User: The target is a zinc finger Ogr/Delta-type domain-containing protein from Bacillota.

Target sequence: MRKNKKKGNNPSKMRCPYCGAPMILRSADGIYKDNSQHNTLYVCRNYPECDTYVRTRPGTAQPLGTPANRELRALRIQAHRCFDAIHQNGYMTKRDAYVWLAALLQAPQSQAHIGFLSEYSCRKVIDESTRMLQQYAQRAAIRSSKEALS

Starting minibinder: GSMSPEEAADFLERNKNDPNFKEIAMRLLERQGFFSEEDDDYDDDDDSNSGLYKLFVIAIVLAGSLQ

Folding the sequences together gives this model.
Amino acid sequence: MRKNKKKGNNPSKMRCPYCGAPMILRSADGIYKDNSQHNTLYVCRNYPECDTYVRTRPGTAQPLGTPANRELRALRIQAHRCFDAIHQNGYMTKRDAYVWLAALLQAPQSQAHIGFLSEYSCRKVIDESTRMLQQYAQRAAIRSSKEALS
Amino acid sequence: GSMSPEEAADFLERNKNDPNFKEIAMRLLERQGFFSEEDDDYDDDDDSNSGLYKLFVIAIVLAGSLQ
Repeated sequence: MRKNKKKGNNPSKMRCPYCGAPMILRSADGIYKDNSQHNTLYVCRNYPECDTYVRTRPGTAQPLGTPANRELRALRIQAHRCFDAIHQNGYMTKRDAYVWLAALLQAPQSQAHIGFLSEYSCRKVIDESTRMLQQYAQRAAIRSSKEALS
Repeated sequence: GSMSPEEAADFLERNKNDPNFKEIAMRLLERQGFFSEEDDDYDDDDDSNSGLYKLFVIAIVLAGSLQ
């Protein structure tokens, strides 16, 4: 039985999906405004003209997603915040929210990760999370009003 | 400068009829650090501070969408 992966993403050979240059593992110093947490990134060799990077898991060289430019990173952050608002406001448990996310993305829970989303999938998560937040917020407002009247 | 969550919510309510409300709300949330990738937390906590997440929902309800 082979111990090495036969197929997969070798981060040391990762290429920028926009310009094709190698992705270089380095400190986020000089890219993040505040890097007191000592984050590392895979950064496109052509940075800053090509502003593509992806964060690693703290303390490891494992990328937490696919390399993304500023536009896609902003969408991923927005999608993440919209989704988190569902369980952070108590509308769902964290477990139920992740089950919902996996179903929305048509993926196993182990693969339903914001850091791997395309622009299309980010917009889907944003739209559906926003819809859910509106519905729950309306229910919460009705419940609050009824309690204030009692 | 930074606002308290309550001051920020009042600001949004006062501006809810501004034709540029979505832009106003997004800039406020950005100034509060809500969309900072550097502050992305992998250890979610059910008891975590939800003041900004409450503000975010207020903005969504008032705007209908922030897209």

Model: All structures and binding outcomes here are computational estimates, and none has been measured.

User: What does Y53E/F56W do to the binder? In its third helix, Tyr53 lies against target Arg81, Asp84, Ala85 and Gln88, and Phe56 against Cys82 and Ala85.

Model: The pair is predicted to be very harmful, so the starting design remains the parent. No reliable pose emerges. Glutamate may be repelled by target Asp84, and tryptophan may be too bulky, but their effects cannot be separated.

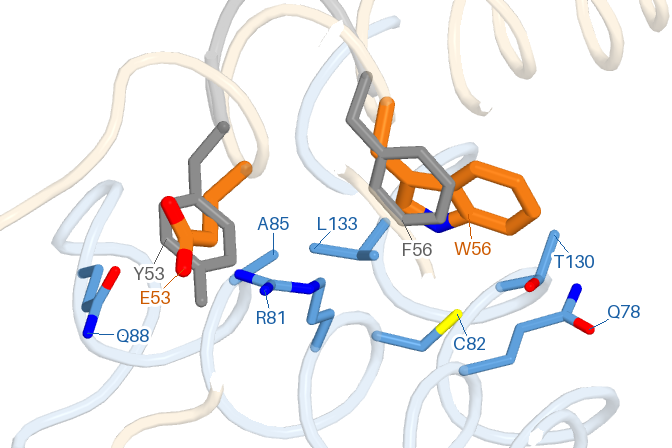
Y53E/F56W near target Arg81, Cys82, Ala85 and Gln88, with old side chains gray, new ones orange and target residues blue. Throughout, dashed lines are the polar contacts of just the one model drawn; the description keeps to bonds found in a majority of the models.

User: What about F34M/F35Y/D44N/L66T? Binder Phe34 touches target Arg81, and Phe35 touches Ile77, Gln78 and Arg81. Binder Asp44 sits near the like-charged target Asp84, while Leu66 has no stable contact.

Model: This mutant is predicted to bind more weakly. Met34 and Tyr35 keep the same partners, and Asn44 and Thr66 have no lasting ones. Since a likely repulsion also disappears, the contacts do not explain the loss.

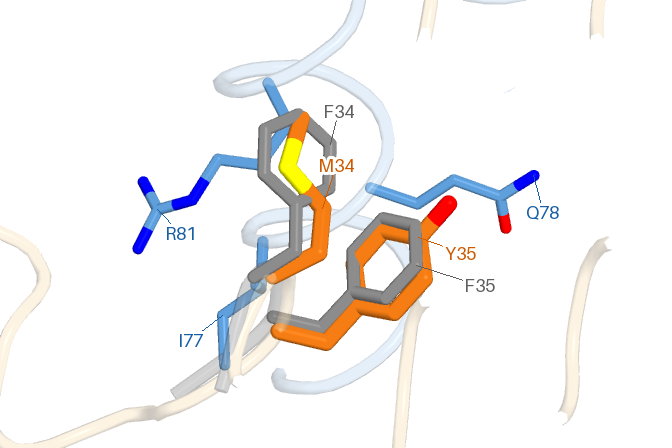
F35Y and F34M beside target Ile77, Gln78 and Arg81.

User: How does Y42L/Y53H fare? Binder Tyr42 rests on target Pro58 and Leu64, and Tyr53 spans the target helix from Arg81 to Gln88.

Model: Much weaker binding is predicted. Leu42 meets target Leu64 and Gly115. His53 touches Ala85, Gln88 and Asn89 and hydrogen-bonds to the Gln88 backbone, but misses Arg81 and Asp84. Binder Phe35 also loses Arg81, so poorer coverage of this helix may contribute.

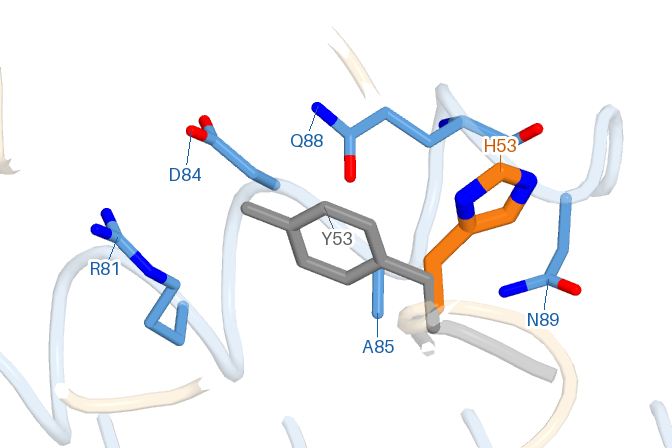
Y53H with target Arg81, Asp84, Ala85, Gln88 and Asn89.

User: And Y53V/Q67T? Besides that same Tyr53, it replaces binder Gln67, which touches target Ile126 and hydrogen-bonds to Asp127.

Model: These mutations are predicted to be strongly harmful. Val53 retains only target Ala85, and Thr67 just grazes Asp127. Binder Phe35 and Phe56 lose Arg81 and Ala85, respectively. Both short, branched replacements probably lack the reach of the originals.

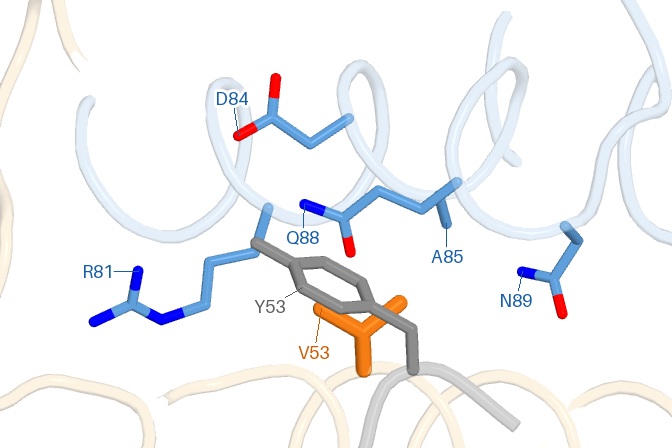
Y53V with target Arg81, Asp84, Ala85 and Gln88.

User: What happens with N49Q/Y53A/V61A/G64A? In the binder, Asn49 has no steady partner, Tyr53 covers the target's Arg81 helix, Val61 brushes target Ala137, and the Gly64 backbone hydrogen-bonds to Gln134.

Model: The mutant is predicted to bind far more weakly. Gln49 skims target Gln88, Ala61 still brushes Ala137, and Ala64 leans on Gln134 without the hydrogen bond. Ala53 keeps Ala85, Gln88 and its backbone bond to Asn89, but loses Arg81 and Asp84. That recurring loss suggests the large ring matters, though other mutations always accompany it.

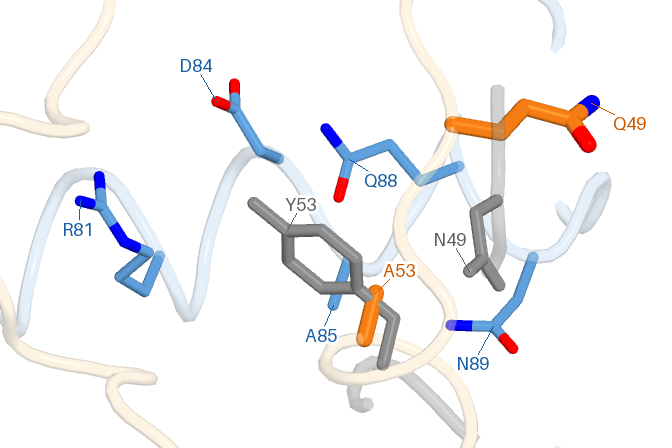
Y53A and N49Q near target Arg81, Asp84, Gln88 and Asn89.

User: What of D41G/Q67F? Binder Asp41 has no stable contact, and Gln67 meets target Ile126 and Asp127.

Model: The pair is predicted to be helpful, and this mutant becomes the parent. Phe67 gives up the Asp127 hydrogen bond and nestles among target Gln78, Cys82 and Ile126, while Gly41 lightly touches Arg55 and His80. The ring plausibly buries a partly nonpolar patch, although glycine may also help by relaxing the acidic loop.

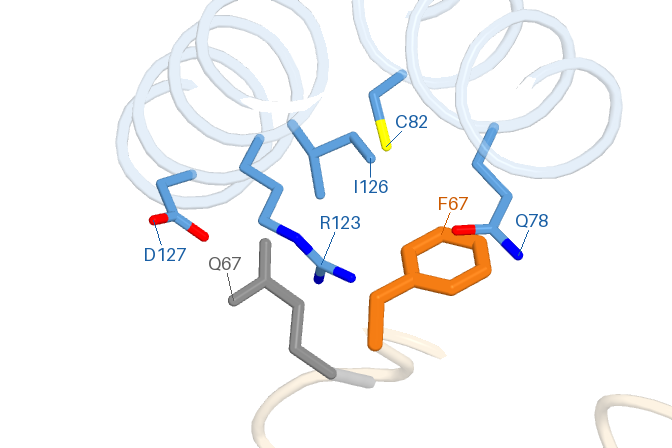
Q67F among target Gln78, Cys82, Ile126 and Asp127.

User: How does K16L/F67V compare with that parent? Binder Lys16 has no regular partner, and Phe67 sits on target Gln78, Cys82 and Ile126.

Model: Predicted binding is much weaker. Leu16 stays out of the interface, and Val67 keeps target Gln78 and Ile126 but falls short of Cys82. Valine probably underfills the patch, though an indirect effect of K16L remains possible.

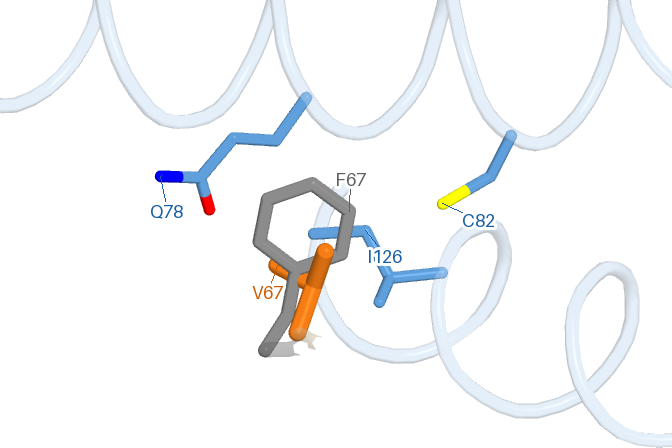
F67V beside target Gln78, Cys82 and Ile126.

User: What about E38S/K54M/F56Y/V57W? Binder Glu38 lies on target Tyr32 and hydrogen-bonds with Asp34 and Arg55. In the binder helix, Lys54 grazes target Asn89, Phe56 covers Cys82 and Ala85, and Val57 skims a patch including Tyr91 and Leu133.

Model: This combination is predicted to be very harmful. The binder cannot be placed with confidence, leaving no contacts to interpret. Enlarging neighboring helix residues may crowd the interface, but any of the mutations could contribute.

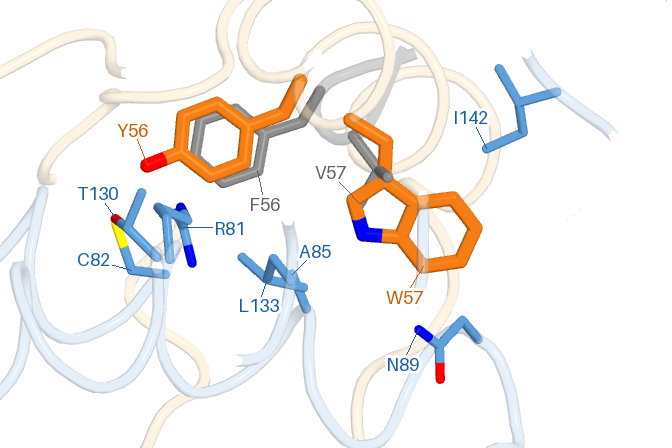
V57W and F56Y near target Cys82, Ala85, Asn89 and Leu133.

User: And K16D/Y42L/K54F/I60D? Binder Lys16 has no steady contact, Tyr42 now brushes target Arg55 and Leu64, Lys54 grazes Asn89, and Ile60 rests against Gln134.

Model: It is predicted to bind much more weakly, again without a dependable pose. One possible cause is Asp60, since burying a charge in place of a hydrophobic side chain is usually costly.

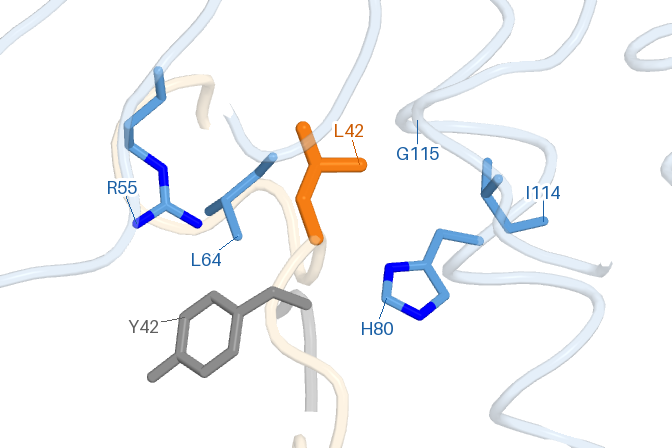
Y42L near target Arg55, Leu64 and Gly115.

User: What does F34L/E38W do? Binder Phe34 holds target Arg81 through packing and a backbone hydrogen bond, while Glu38 engages Tyr32, Asp34 and Arg55.

Model: The prediction is a large loss of binding. Leu34 preserves its Arg81 contacts, but Trp38 keeps only Tyr32. Binder Glu37 loses the target's Tyr53 and Arg73. Tryptophan may displace the loop, at a cost that new salt bridges from binder Asp39 to Arg81 and Asp40 to Arg55 do not repay.

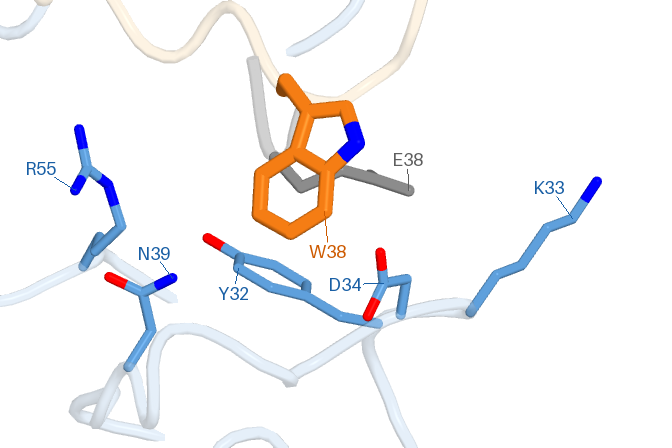
E38W beside target Tyr32, Lys33, Asp34 and Arg55.

User: How about F35I/E38N? Binder Phe35 lies against target Ile77 and Arg81, and Glu38 has the partners just described.

Model: This pair is predicted to be harmful. Ile35 makes only glancing contact, Asn38 keeps just target Tyr32, and binder Glu37 parts from the target's Tyr32 and Tyr53. As with tryptophan, replacing Glu38 may unsettle its neighbor, and the smaller residue at 35 could add to the loss.

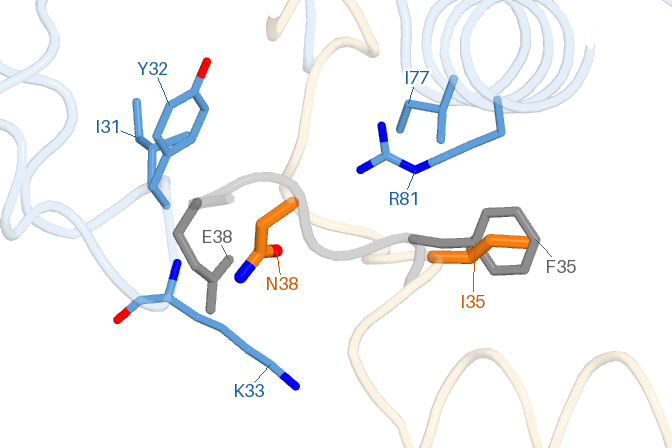
E38N and F35I near target Tyr32, Ile77 and Arg81, with the old binder laid onto the new pose.

User: What follows from E37N/G41N/F56I/F67S? Binder Glu37 touches target Tyr32 and Ile77, hydrogen-bonds to the target's Tyr53 and pairs with Arg73. Binder Gly41 skims Arg55 and His80, while Phe56 and Phe67 share target Cys82.

Model: Weaker binding is predicted. The pose shifts, with Asn37 only grazing target Tyr32, Asn41 still skimming its partners, Ile56 moving to Arg81 and Ser67 hardly reaching Gln78. Losing a salt bridge and both rings probably hurts. New contacts from binder residues 33 to 35 may explain why the damage is less than with K16L/F67V.

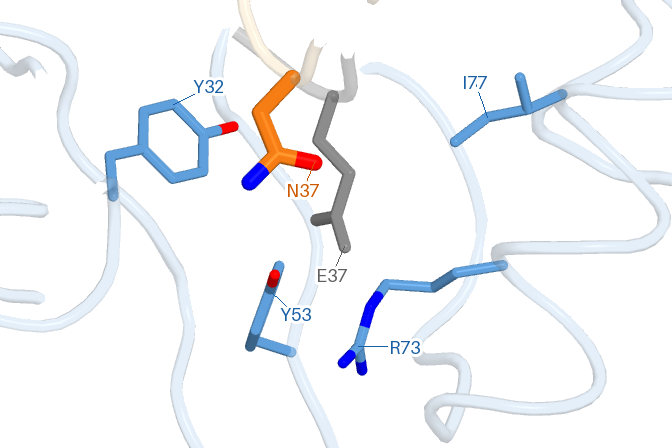
E37N among target Tyr32, Tyr53, Arg73 and Ile77.

User: What about K54H/V57F? Binder Lys54 brushes target Asn89, and Val57 lightly touches Ala85, Asn89, Tyr91, Leu133 and Ala137.

Model: The mutant is predicted to bind more weakly. His54 still brushes Asn89, while Phe57 presses against target Asn89, Tyr91, Leu133 and Ala137. Binder Val61 settles on Ala137, but Ile60 loses Gln134 and Asp46 loses a backbone bond to Gln88. The ring may gain local contact at the expense of the surrounding fit.

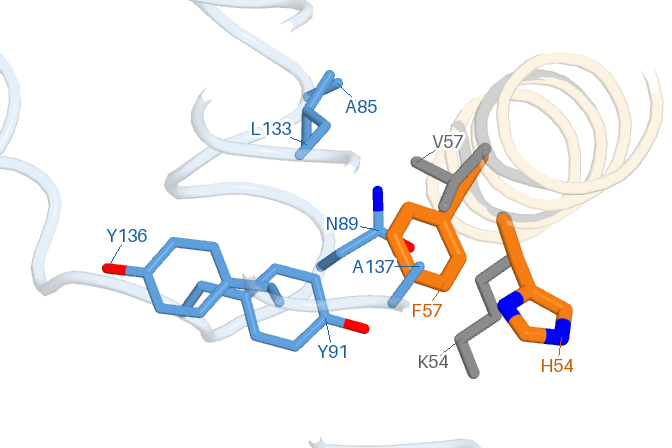
V57F and K54H near target Asn89, Tyr91, Leu133 and Ala137.

User: And F34I/Y53F? Binder Phe34 holds target Arg81, and in this parent binder Tyr53 hydrogen-bonds to Asp84 as well as covering that helix.

Model: These mutations are predicted to be harmful. Ile34 keeps its Arg81 contacts, and Phe53 preserves the ring's packing but cannot hydrogen-bond to target Asp84. The loss is milder than in the other mutants at 53, suggesting that both ring and hydroxyl contribute, although F34I may share the blame.

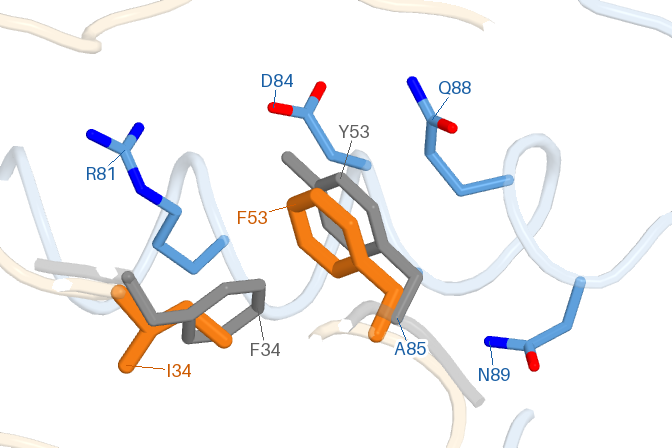
Y53F and F34I with target Arg81, Asp84, Ala85 and Gln88.

User: How does F34R/F35N/D43I/S65I fare? Both binder phenylalanines touch target Arg81, with Phe35 also on Ile77. Binder Asp43 has no stable partner, and Ser65 grazes target Thr130 and Gln134.

Model: Far weaker binding is predicted, and no trustworthy pose results. Removing both rings and placing a positive charge beside target Arg81 is a plausible cause, but there are no contacts to confirm it.

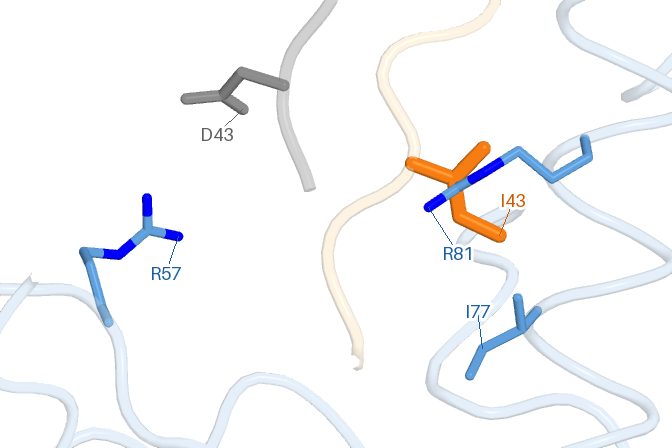
D43I near target Arg57, Ile77 and Arg81, with the mutant laid onto the parent's pose.

User: What does Y42L/F56Y do? Binder Tyr42 skims target Arg55 and Leu64, and Phe56 covers Cys82 and Ala85.

Model: The pair is predicted to be strongly harmful. Leu42 meets target Leu64 and Gly115, and Tyr56 adds Leu133. The loop's contacts rearrange, with binder Asp40 trading its bonds for a salt bridge to target Arg55. The contacts give no clear cause, though a hydroxyl may suit the nonpolar site at 56 poorly. Every mutant carrying either mutation fares badly, but none isolates it.

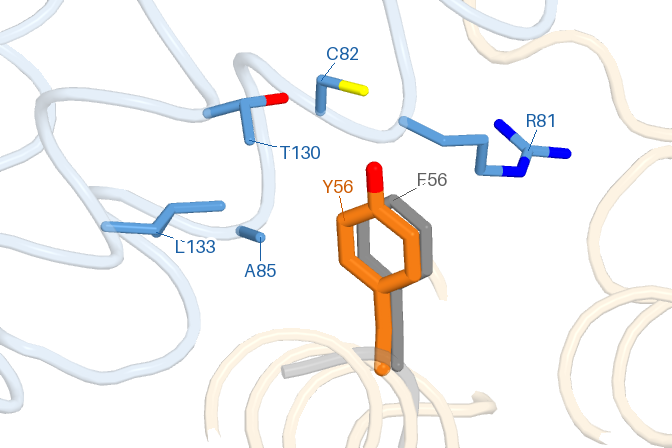
F56Y beside target Arg81, Cys82, Ala85 and Leu133.

User: What about D39K/D40Y/D44E/S65R? Binder Asp39 grazes target Arg81, while Asp40 pairs with Arg81 and hydrogen-bonds to Arg55 and His80. Binder Asp44 bonds to target Tyr98 near the like-charged Asp84, and Ser65 brushes Thr130 and Gln134.

Model: This mutant is predicted to bind more tightly and becomes the parent. Tyr40 lies against target Arg81, which binder Phe56 now also touches, and Arg65 forms a salt bridge with Asp127. Lys39 and Glu44 have no lasting contacts. A ring against arginine, a new charge pair and less repulsion near Asp84 could each help, and none can be credited alone.

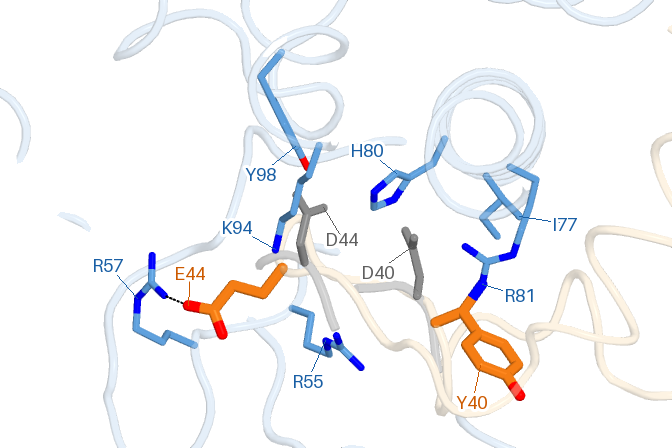
D40Y and D44E near target Arg55, His80, Arg81 and Tyr98.

User: Which design is best overall?

Model: It carries D41G/Q67F and D39K/D40Y/D44E/S65R. It is predicted to bind far more tightly than the start, with a confidently modelled interface.

Final sequence: GSMSPEEAADFLERNKNDPNFKEIAMRLLERQGFFSEEKYGYDEDDDSNSGLYKLFVIAIVLAGRLF

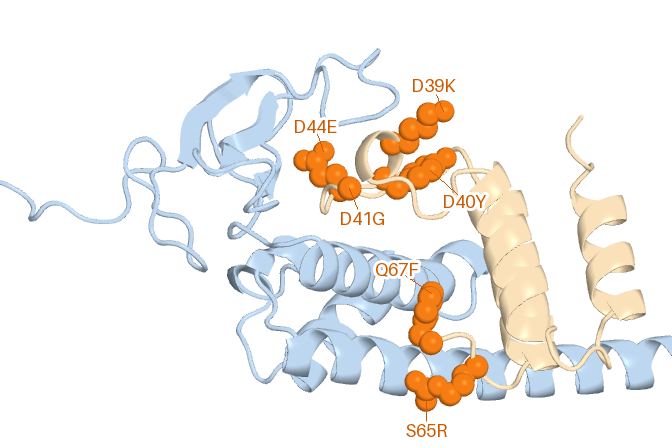
The whole final complex, with the target pale blue, the binder pale orange and side chains that differ from the start as orange spheres.

User: What does this target want from a binder?

Model: The predictions favor aromatic side chains along the target helix running through Ile77, Arg81 and Gln88. Binder Phe34, Phe35, Tyr40, Tyr53 and Phe56 gather around target Arg81. Tyrosine looks best at binder position 53, where it spans the helix and hydrogen-bonds to Asp84. Phenylalanine is favored at 56, over target Cys82 and Ala85, and at 67, against Gln78, Cys82 and Ile126.

Around that core, the predictions favor complementary charges: binder Glu37 with target Arg73, Asp45 with Lys94, and Arg65 with Asp127. They also favor keeping binder Glu38 against target Tyr32, Tyr42 against Arg55 and Leu64, and a compact Val57 against Leu133.

They disfavor smaller residues at binder positions 53 and 67, extra bulk at 38, 56 or 57, and possibly a charge at 60. Added contacts alone do not ensure tighter predicted binding, and because every mutant combines mutations, each single-position preference remains an inference.